# Editing a helical minibinder against a ChrR-like cupin

The binder covered a stretch of β-sheet and neighboring loops on a ChrR-like cupin domain-containing protein from Myxococcota. The strands offered aromatic and aliphatic side chains interspersed with charged ones, and the site extended onto the target's C-terminal tail.

Target sequence: MNTTTFRPQQDQPFETVAPGVHFSFLRRHGGGGGGMTVLVRMEKGARARHHNHPGGEETYLVSGKLRVGERVLSPGDYLWTAPGESHDGYAKEESVFFVVLPGGLDVI

Starting binder, 86 residues: SLRRLVERLLEIIRRFLEEFKPSRPDEREAVRRLREIYERKKRGELSDREFLEALRDFLRANPNVHAIIIYMFPEFQDVLRRAGRQ

Computed backbone of the complex, before any changes:
Amino acid sequence: MNTTTFRPQQDQPFETVAPGVHFSFLRRHGGGGGGMTVLVRMEKGARARHHNHPGGEETYLVSGKLRVGERVLSPGDYLWTAPGESHDGYAKEESVFFVVLPGGLDVI
Amino acid sequence: SLRRLVERLLEIIRRFLEEFKPSRPDEREAVRRLREIYERKKRGELSDREFLEALRDFLRANPNVHAIIIYMFPEFQDVLRRAGRQ
């Protein structure tokens, strides 16, 4: 059963998952599909490979400057990446962005 | 071949288990479970196919850890996908 989730800022600690890439796992979606909501912080110059997401990926840039494929996102920009598409991410500045993966990651 | 892809997955998992430092109770439990799957495969208790099924079940149950593995080892997802097609 899904219930309201509240995470004030102090309850959003980041974990380092790769050089210069930090995650804060905000919510696991219900339904068993692996969906999740993640806040990501990338240090300037950090890179991340954008993987296939069966339900797509919603990205909203909160701060910084982030290249996703050939697009450069500024704060306030929204990007939906369709299932089956892949792009590399590159932080041109220290960047914080909000990611929603409704179908989670491809487990096959 | 499936065997070669499974060997690649095992190597990535071995490195993950050595390098990742879990900081949360759910991460520590997930690492324990993943290590068990890895060790069973190493001892010959799981066929290649059984290993893939156990790994997939693990990843479905632990999407946060799945995300971490992919970011630490970007090739993981492609190898996993290819192994599933064998």

All structures and binding effects described here were predicted by computer, and none was measured in an experiment. Each mutant was made from, and compared with, the best design up to that point, called the reference.

## Y71M

Y71M, in the binder's fourth helix, ranked higher than the starting design and became the reference. The start had no reliable bound pose, so the tyrosine's contacts were unknown. M71 lay against target V17, A18, V21 and F23. A flexible, nonpolar methionine plausibly fitted this hydrophobic patch better than a rigid ring with a hydroxyl group.

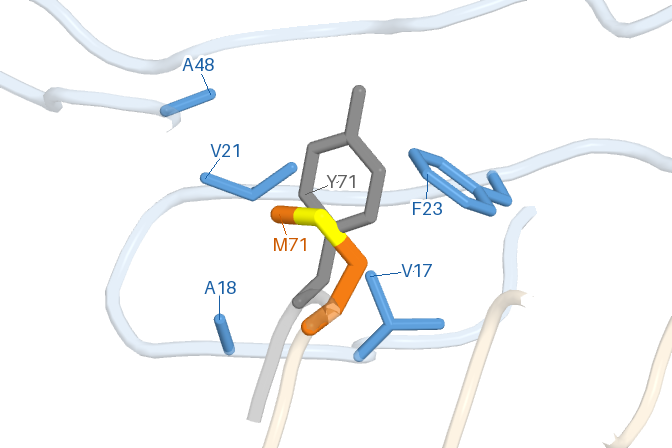
Binder edit Y71M, with the old side chain in gray, the new one in orange, and target V17, A18, V21, F23 and A48 in blue. The close-ups each come from a single predicted structure, whose polar contacts are dashed; a bond that most other predictions lack is treated as absent in the text.

## A67F, I70L and P74N

Combining A67F and I70L in helix 4 with P74N in helix 5 gave a far lower predicted affinity. In the reference, A67 touched target F25, I70 met target H51 and L105, and P74 grazed target R49 and H51. The mutant could not be placed with confidence and was dropped. Crowding or altered helix geometry may have been responsible, but no single edit could be blamed.

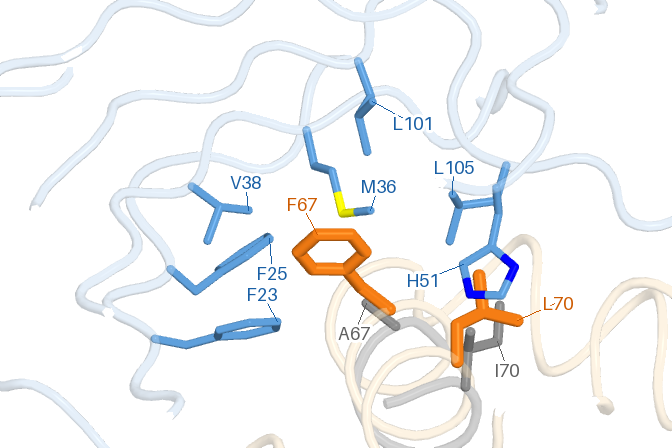
A67F and I70L with target F23, F25, M36, H51 and L105.

## R60Y

With R60Y in helix 3, the design ranked lower, so arginine stayed. R60 had rested on V107 of the target's tail, whereas the mutant had no dependable pose. Perhaps a stiff aromatic ring was harder to accommodate there than a flexible chain.

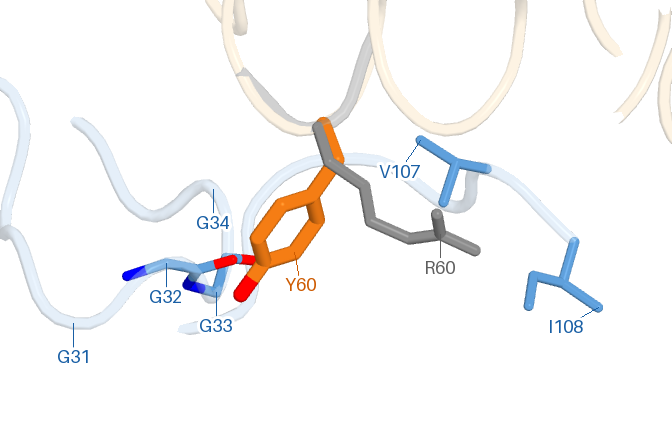
R60Y laid onto the reference pose, with target G31 to G34, V107 and I108.

## N64E

Predicted affinity was far higher with N64E, in helix 4. The glutamate kept the asparagine's contact with target F25 and added a salt bridge to target R28. Its methylene groups could lie against the ring while its carboxylate paired with the arginine, a likely reason for the gain. N64E joined Y71M in the reference.

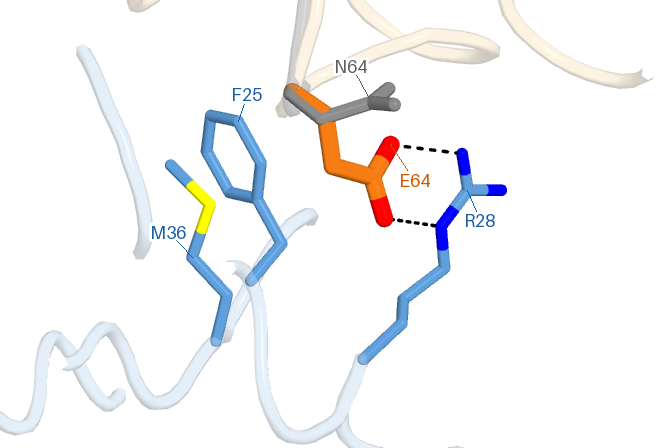
N64E with target F25, R28 and M36.

## R24A, A61L and E64Q

The mutant carrying R24A in a loop, A61L in helix 3 and E64Q ranked far lower and was set aside. A24 lost the arginine's salt bridge to target E15, while L61 kept the backbone hydrogen bond to target R28. Q64 touched target F25 and R28 but had no charge to pair with the latter. The loss of two salt bridges was a reasonable explanation, although the edits' shares could not be separated.

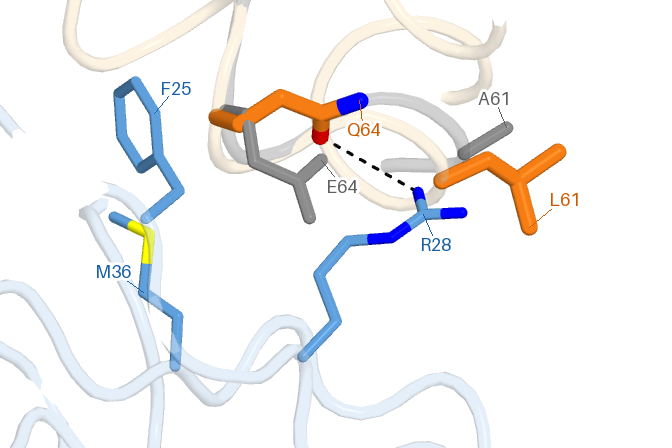
E64Q and A61L near target F25, R28 and M36.

## E64F

E64F ranked below the reference and was not kept. The phenylalanine spread across target F25, R27, R28 and M36, but the salt bridge was gone, as was the packing of binder R56 against target I108. Broader contact apparently did not make up for the missing charge pair.

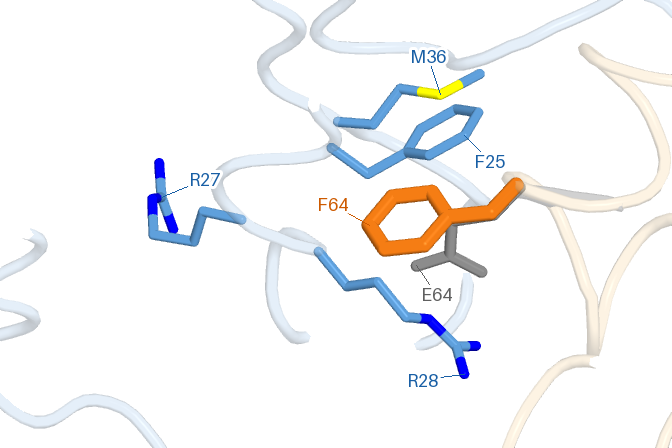
E64F beside target F25, R27, R28 and M36.

## E27I

In helix 2, E27I left predicted affinity about the same and was not adopted here. Binder E27 had sat near the like charge of target E15, and isoleucine replaced that arrangement with packing against target E15 and F25. Binder F20 and S23 also gained contacts with E15. However, binder R24 lost its salt bridge and approached the positive target R7, while binder P63 and M71 lost touch with target G34 and V21, respectively. The gains and losses may have cancelled.

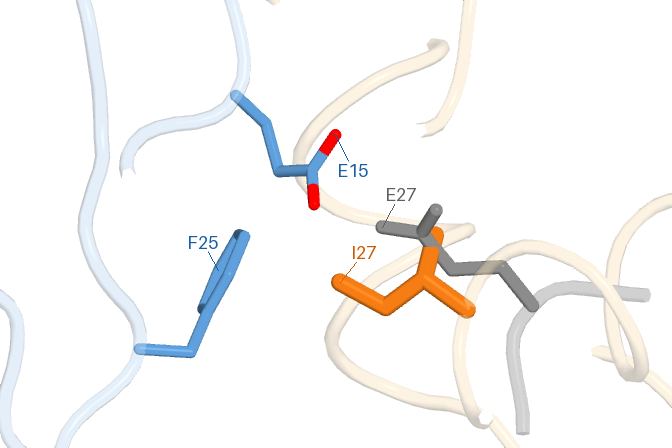
E27I with target E15 and F25.

## E64S

Shortening the side chain with E64S gave a far lower rank, and glutamate remained. Serine still touched target F25 but offered no salt bridge to target R28, and a new hydrogen bond from binder S23 to target E15 did not compensate. Serine had neither glutamate's charge nor phenylalanine's broad surface, which may explain the size of the drop.

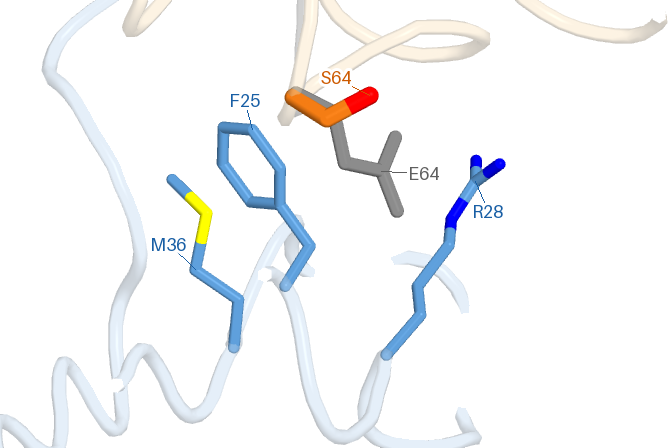
E64S alongside target F25, R28 and M36.

## R24L

Predicted affinity was lower for the loop edit R24L, which was discarded. Where arginine had formed a salt bridge with target E15, leucine only brushed that residue. The same bridge had vanished with E27I at no net cost, so arginine may also have mattered in other ways, such as keeping this loop polar.

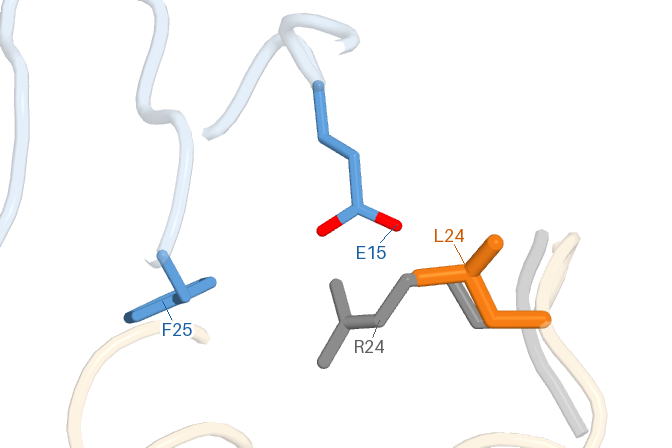
R24L with target E15 and F25.

## E64I, H66Y and Q77K

Together, E64I and H66Y in helix 4 and Q77K in helix 5 ranked far lower, leaving the reference unchanged. E64 had paired with target R28, H66 had leaned on target L105 and V107, and Q77 had hydrogen-bonded to the backbone of target D106. No trustworthy pose emerged for the mutant. Removing E64 was a likely contributor, given the single edits there, but the other two could also have hurt.

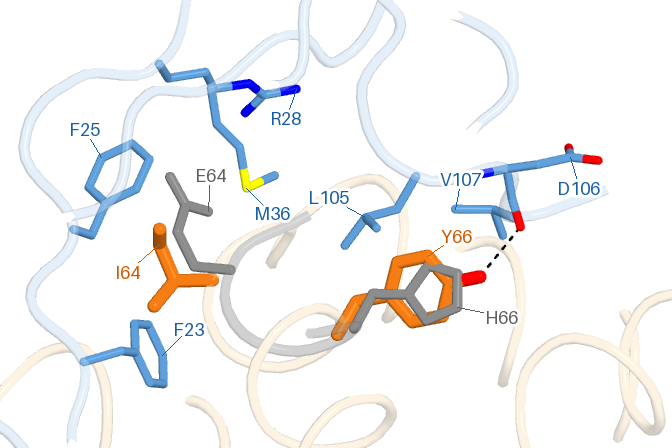
H66Y and E64I with target F25, R28, L105, D106 and V107.

## S23H, R56F and Q77K

Predicted affinity was far lower when the loop edit S23H was combined with R56F in helix 3 and Q77K, and none was kept. Binder S23 had made glancing contact with target E15, R56 had covered target V107 and I108, and Q77 had held the target's D106 backbone. Two edits thus fell on residues holding the tail, but with the mutant's pose uncertain, the cause stayed open.

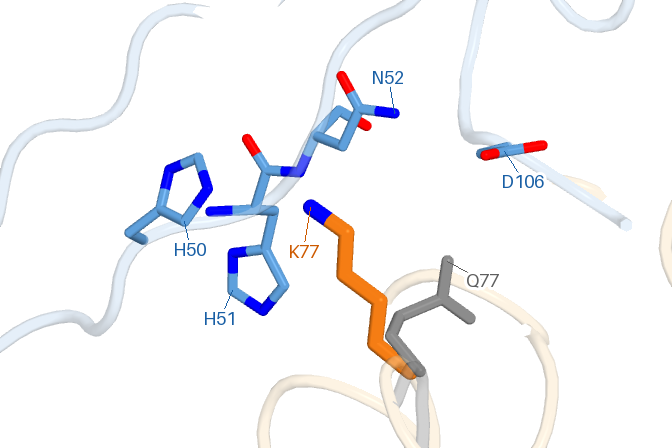
Q77K laid onto the reference pose, with target H50, H51, N52 and D106.

## L59I, A61E and E64Q

A mutant with L59I and A61E in helix 3, plus E64Q, ranked far below the reference and went no further. L59 had only skimmed target V107, while the A61 backbone and the E64 side chain had both engaged target R28. The new contacts could not be modelled reliably. In this combination, an acid at binder position 61 evidently did not stand in for the one removed at 64.

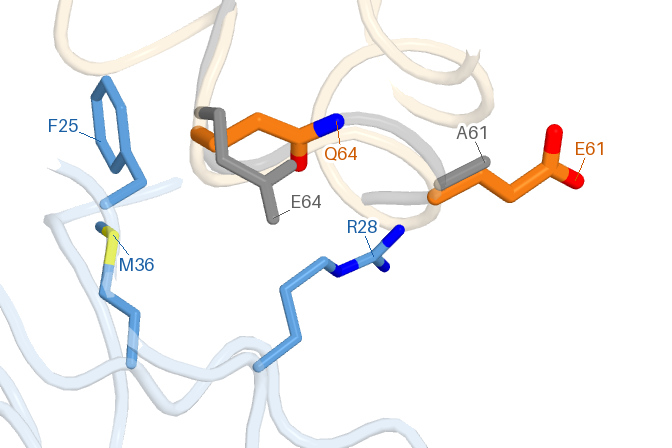
E64Q and A61E with target F25, R28 and M36.

## R60M

R60M made little difference to the ranking, and the reference kept arginine. Methionine lay against target V107 just as arginine had. This suggested that the contact relied on the nonpolar stem of the side chain more than on its charged tip.

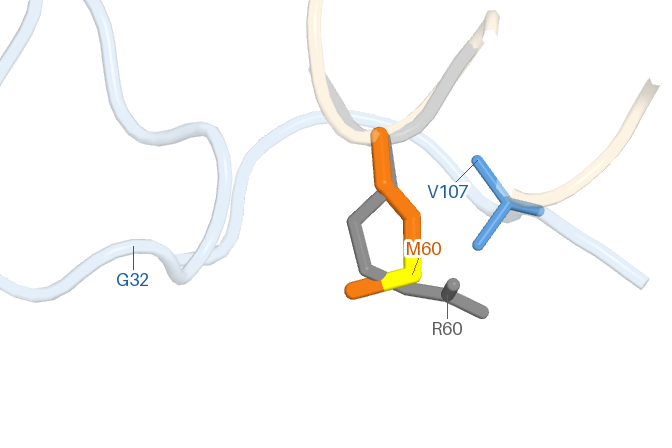
R60M near target G32 and V107.

## L80Y

Predicted affinity was essentially unchanged by L80Y in helix 5, so it was not carried forward. Leucine had scarcely reached target D106, V107 and I108. Tyrosine packed against the last two and hydrogen-bonded to the I108 backbone. Binder R81 gained a salt bridge to target D106 and contact with I108, while binder H66 lost target V107. The contacts did not explain why this richer interface brought no gain.

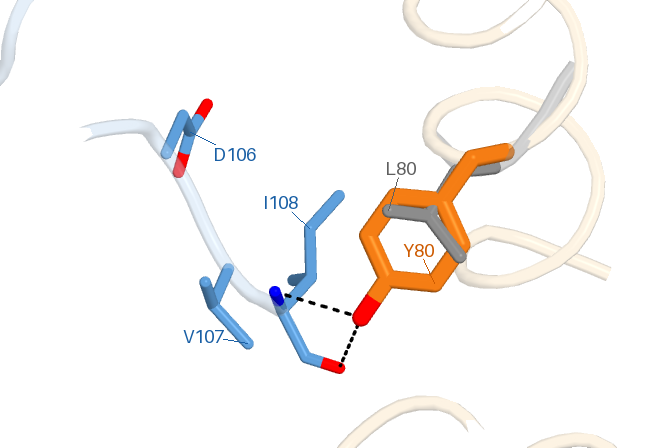
L80Y with target D106, V107 and I108.

## S23N, E27I and A67L

The combination of S23N, E27I and A67L ranked higher, and all three entered the reference. Where serine had only grazed target E15, N23 hydrogen-bonded to the target's F14 backbone and, through its own backbone, to E15. I27 replaced a like-charge encounter with packing against target E15 and F25. L67 exchanged alanine's contact with target F25 for target F23, M36 and L105, a hydrophobic group well suited to leucine.

Elsewhere, binder F20 gained contact with target E15, and binder M71 lost target V21. Binder R24 gave up its salt bridge and lay against target P13, near target R7. Since E27I alone had been neutral, the gain probably needed at least one of the other edits, but neither was tested alone.

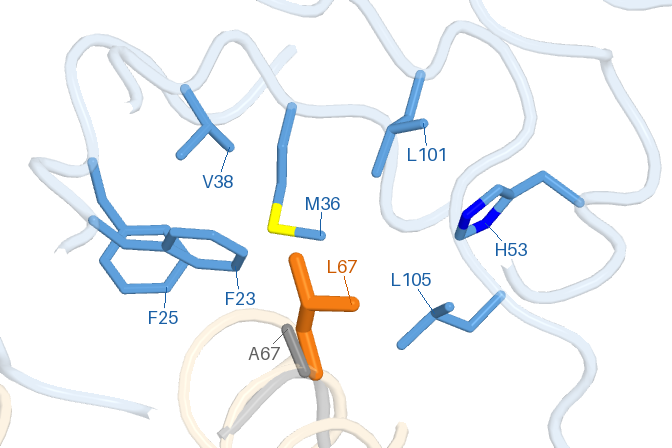
A67L among target F23, F25, M36, V38 and L105.

## R24Y, L67I and Q77I

Against the updated reference, R24Y, L67I and Q77I together had lower predicted affinity and were rejected. Y24 kept the contacts with target P13 and E15 but lost arginine's hydrogen bond to the target's F25 backbone. I67 traded target M36 for F25. I77 touched target H51 instead of bonding to the target's D106 backbone, and binder E64 added packing against target R28. The two lost hydrogen bonds offered one explanation, and the changed branching at binder position 67 another.

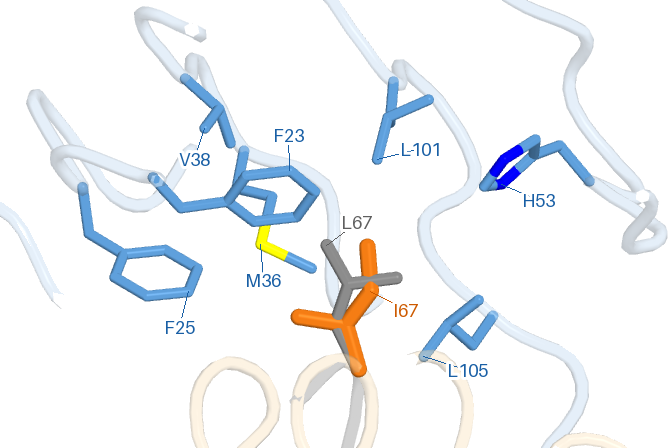
L67I with target F23, F25, M36, V38 and L105.

## L67D

L67D ranked lower, so leucine was retained. Aspartate kept contact with target M36 and L105, swapped target F23 for F25, and formed a salt bridge with target R28. Binder I68 and M71 gained contacts, while binder I27 and R60 lost their packing against target F25 and V107, respectively. Stripping water from a carboxylate in such nonpolar surroundings probably cost more than the bridge returned, especially as binder E64 already paired with that arginine.

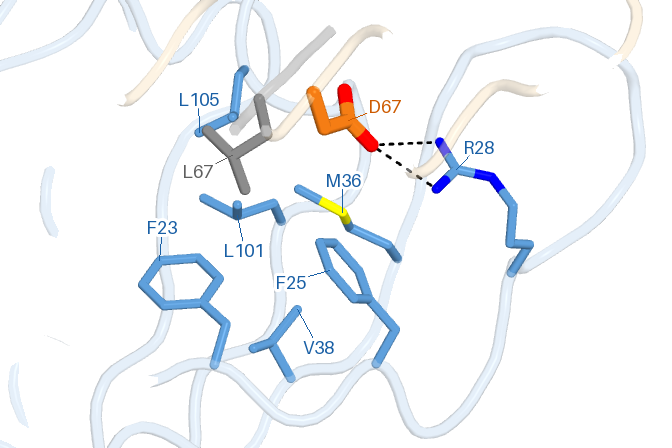
L67D with target F23, F25, R28, M36 and L105.

## A61G

The ranking hardly moved with A61G, and alanine stayed. Both residues hydrogen-bonded to target R28 through the binder's backbone, an interaction that should not need alanine's methyl group.

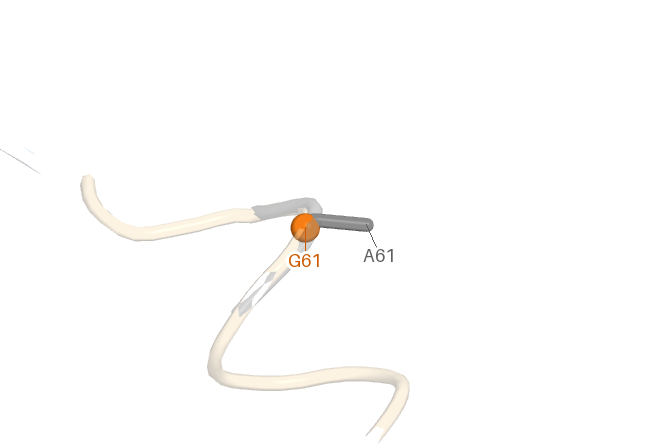
A61G in the binder, with no target residue close enough to be drawn.

## R60E

Reversing the charge with R60E gave about the same predicted affinity, and the reference stood. Glutamate, like arginine and methionine, rested on target V107. Flexible side chains seemed acceptable here regardless of charge. Only tyrosine had ranked lower, although it was tested on an earlier reference.

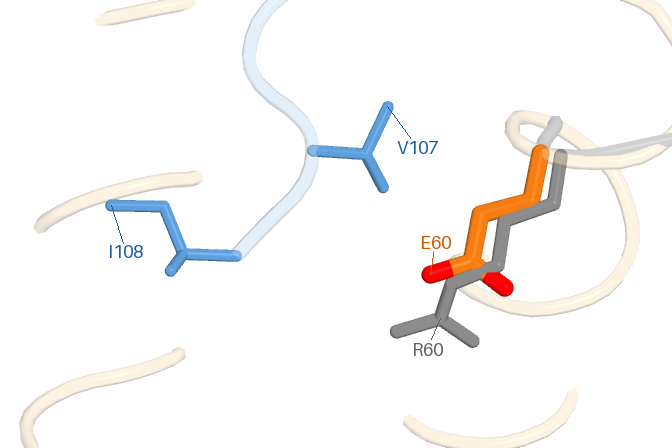
R60E beside target V107 and I108.

## The design with S23N, E27I, N64E, A67L and Y71M

The best design overall carried these five edits and ranked far higher than the start, with a confidently predicted interface.

Final binder: SLRRLVERLLEIIRRFLEEFKPNRPDIREAVRRLREIYERKKRGELSDREFLEALRDFLRANPEVHLIIIMMFPEFQDVLRRAGRQ

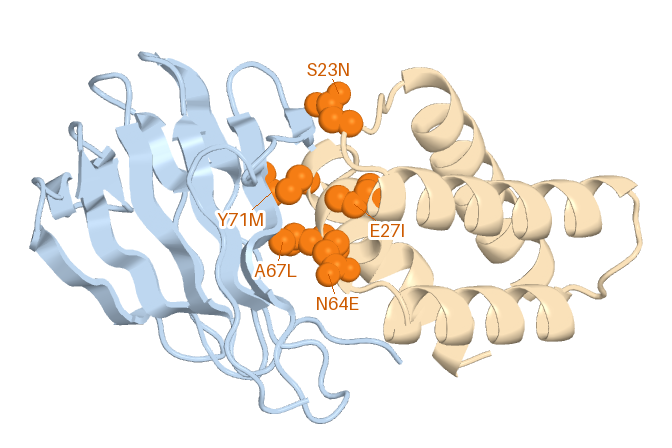
The whole final complex, with the target in pale blue, the binder in pale orange and side chains that differ from the start as orange spheres.

## What this target wants from a binder

The predictions favored a largely hydrophobic helix 4 against the target's sheet, with one well-placed acid. The clearest preference was for glutamate at binder position 64, lying on target F25 and pairing with R28. Methionine was preferred to tyrosine at 71, facing target V17 and F23. Leucine at 67 reached target F23, M36 and L105, though its gain came only as part of a combination. Binder P63, H66, I68, I70 and M72 completed this face without being tested individually.

On one flank, the favored design used binder N23 and R24 to hydrogen-bond to the target's backbone, with a nonpolar I27 beside target E15. On the other, binder R56, L59, R60 and R81 lay along target V107 and I108, while binder Q77 bonded to the target's D106 backbone. Binder position 60 tolerated methionine or glutamate, 61 tolerated glycine, and 80 tolerated tyrosine.

The predictions argued against removing the binder's acid at 64, placing an acid at 67, or using leucine at 24 or tyrosine at 60. Every mutant that replaced Q77 also ranked lower, though always with other edits present. Extra contacts alone did not ensure higher predicted affinity, and even a salt bridge to target R28 accompanied a gain from one position and a loss from another.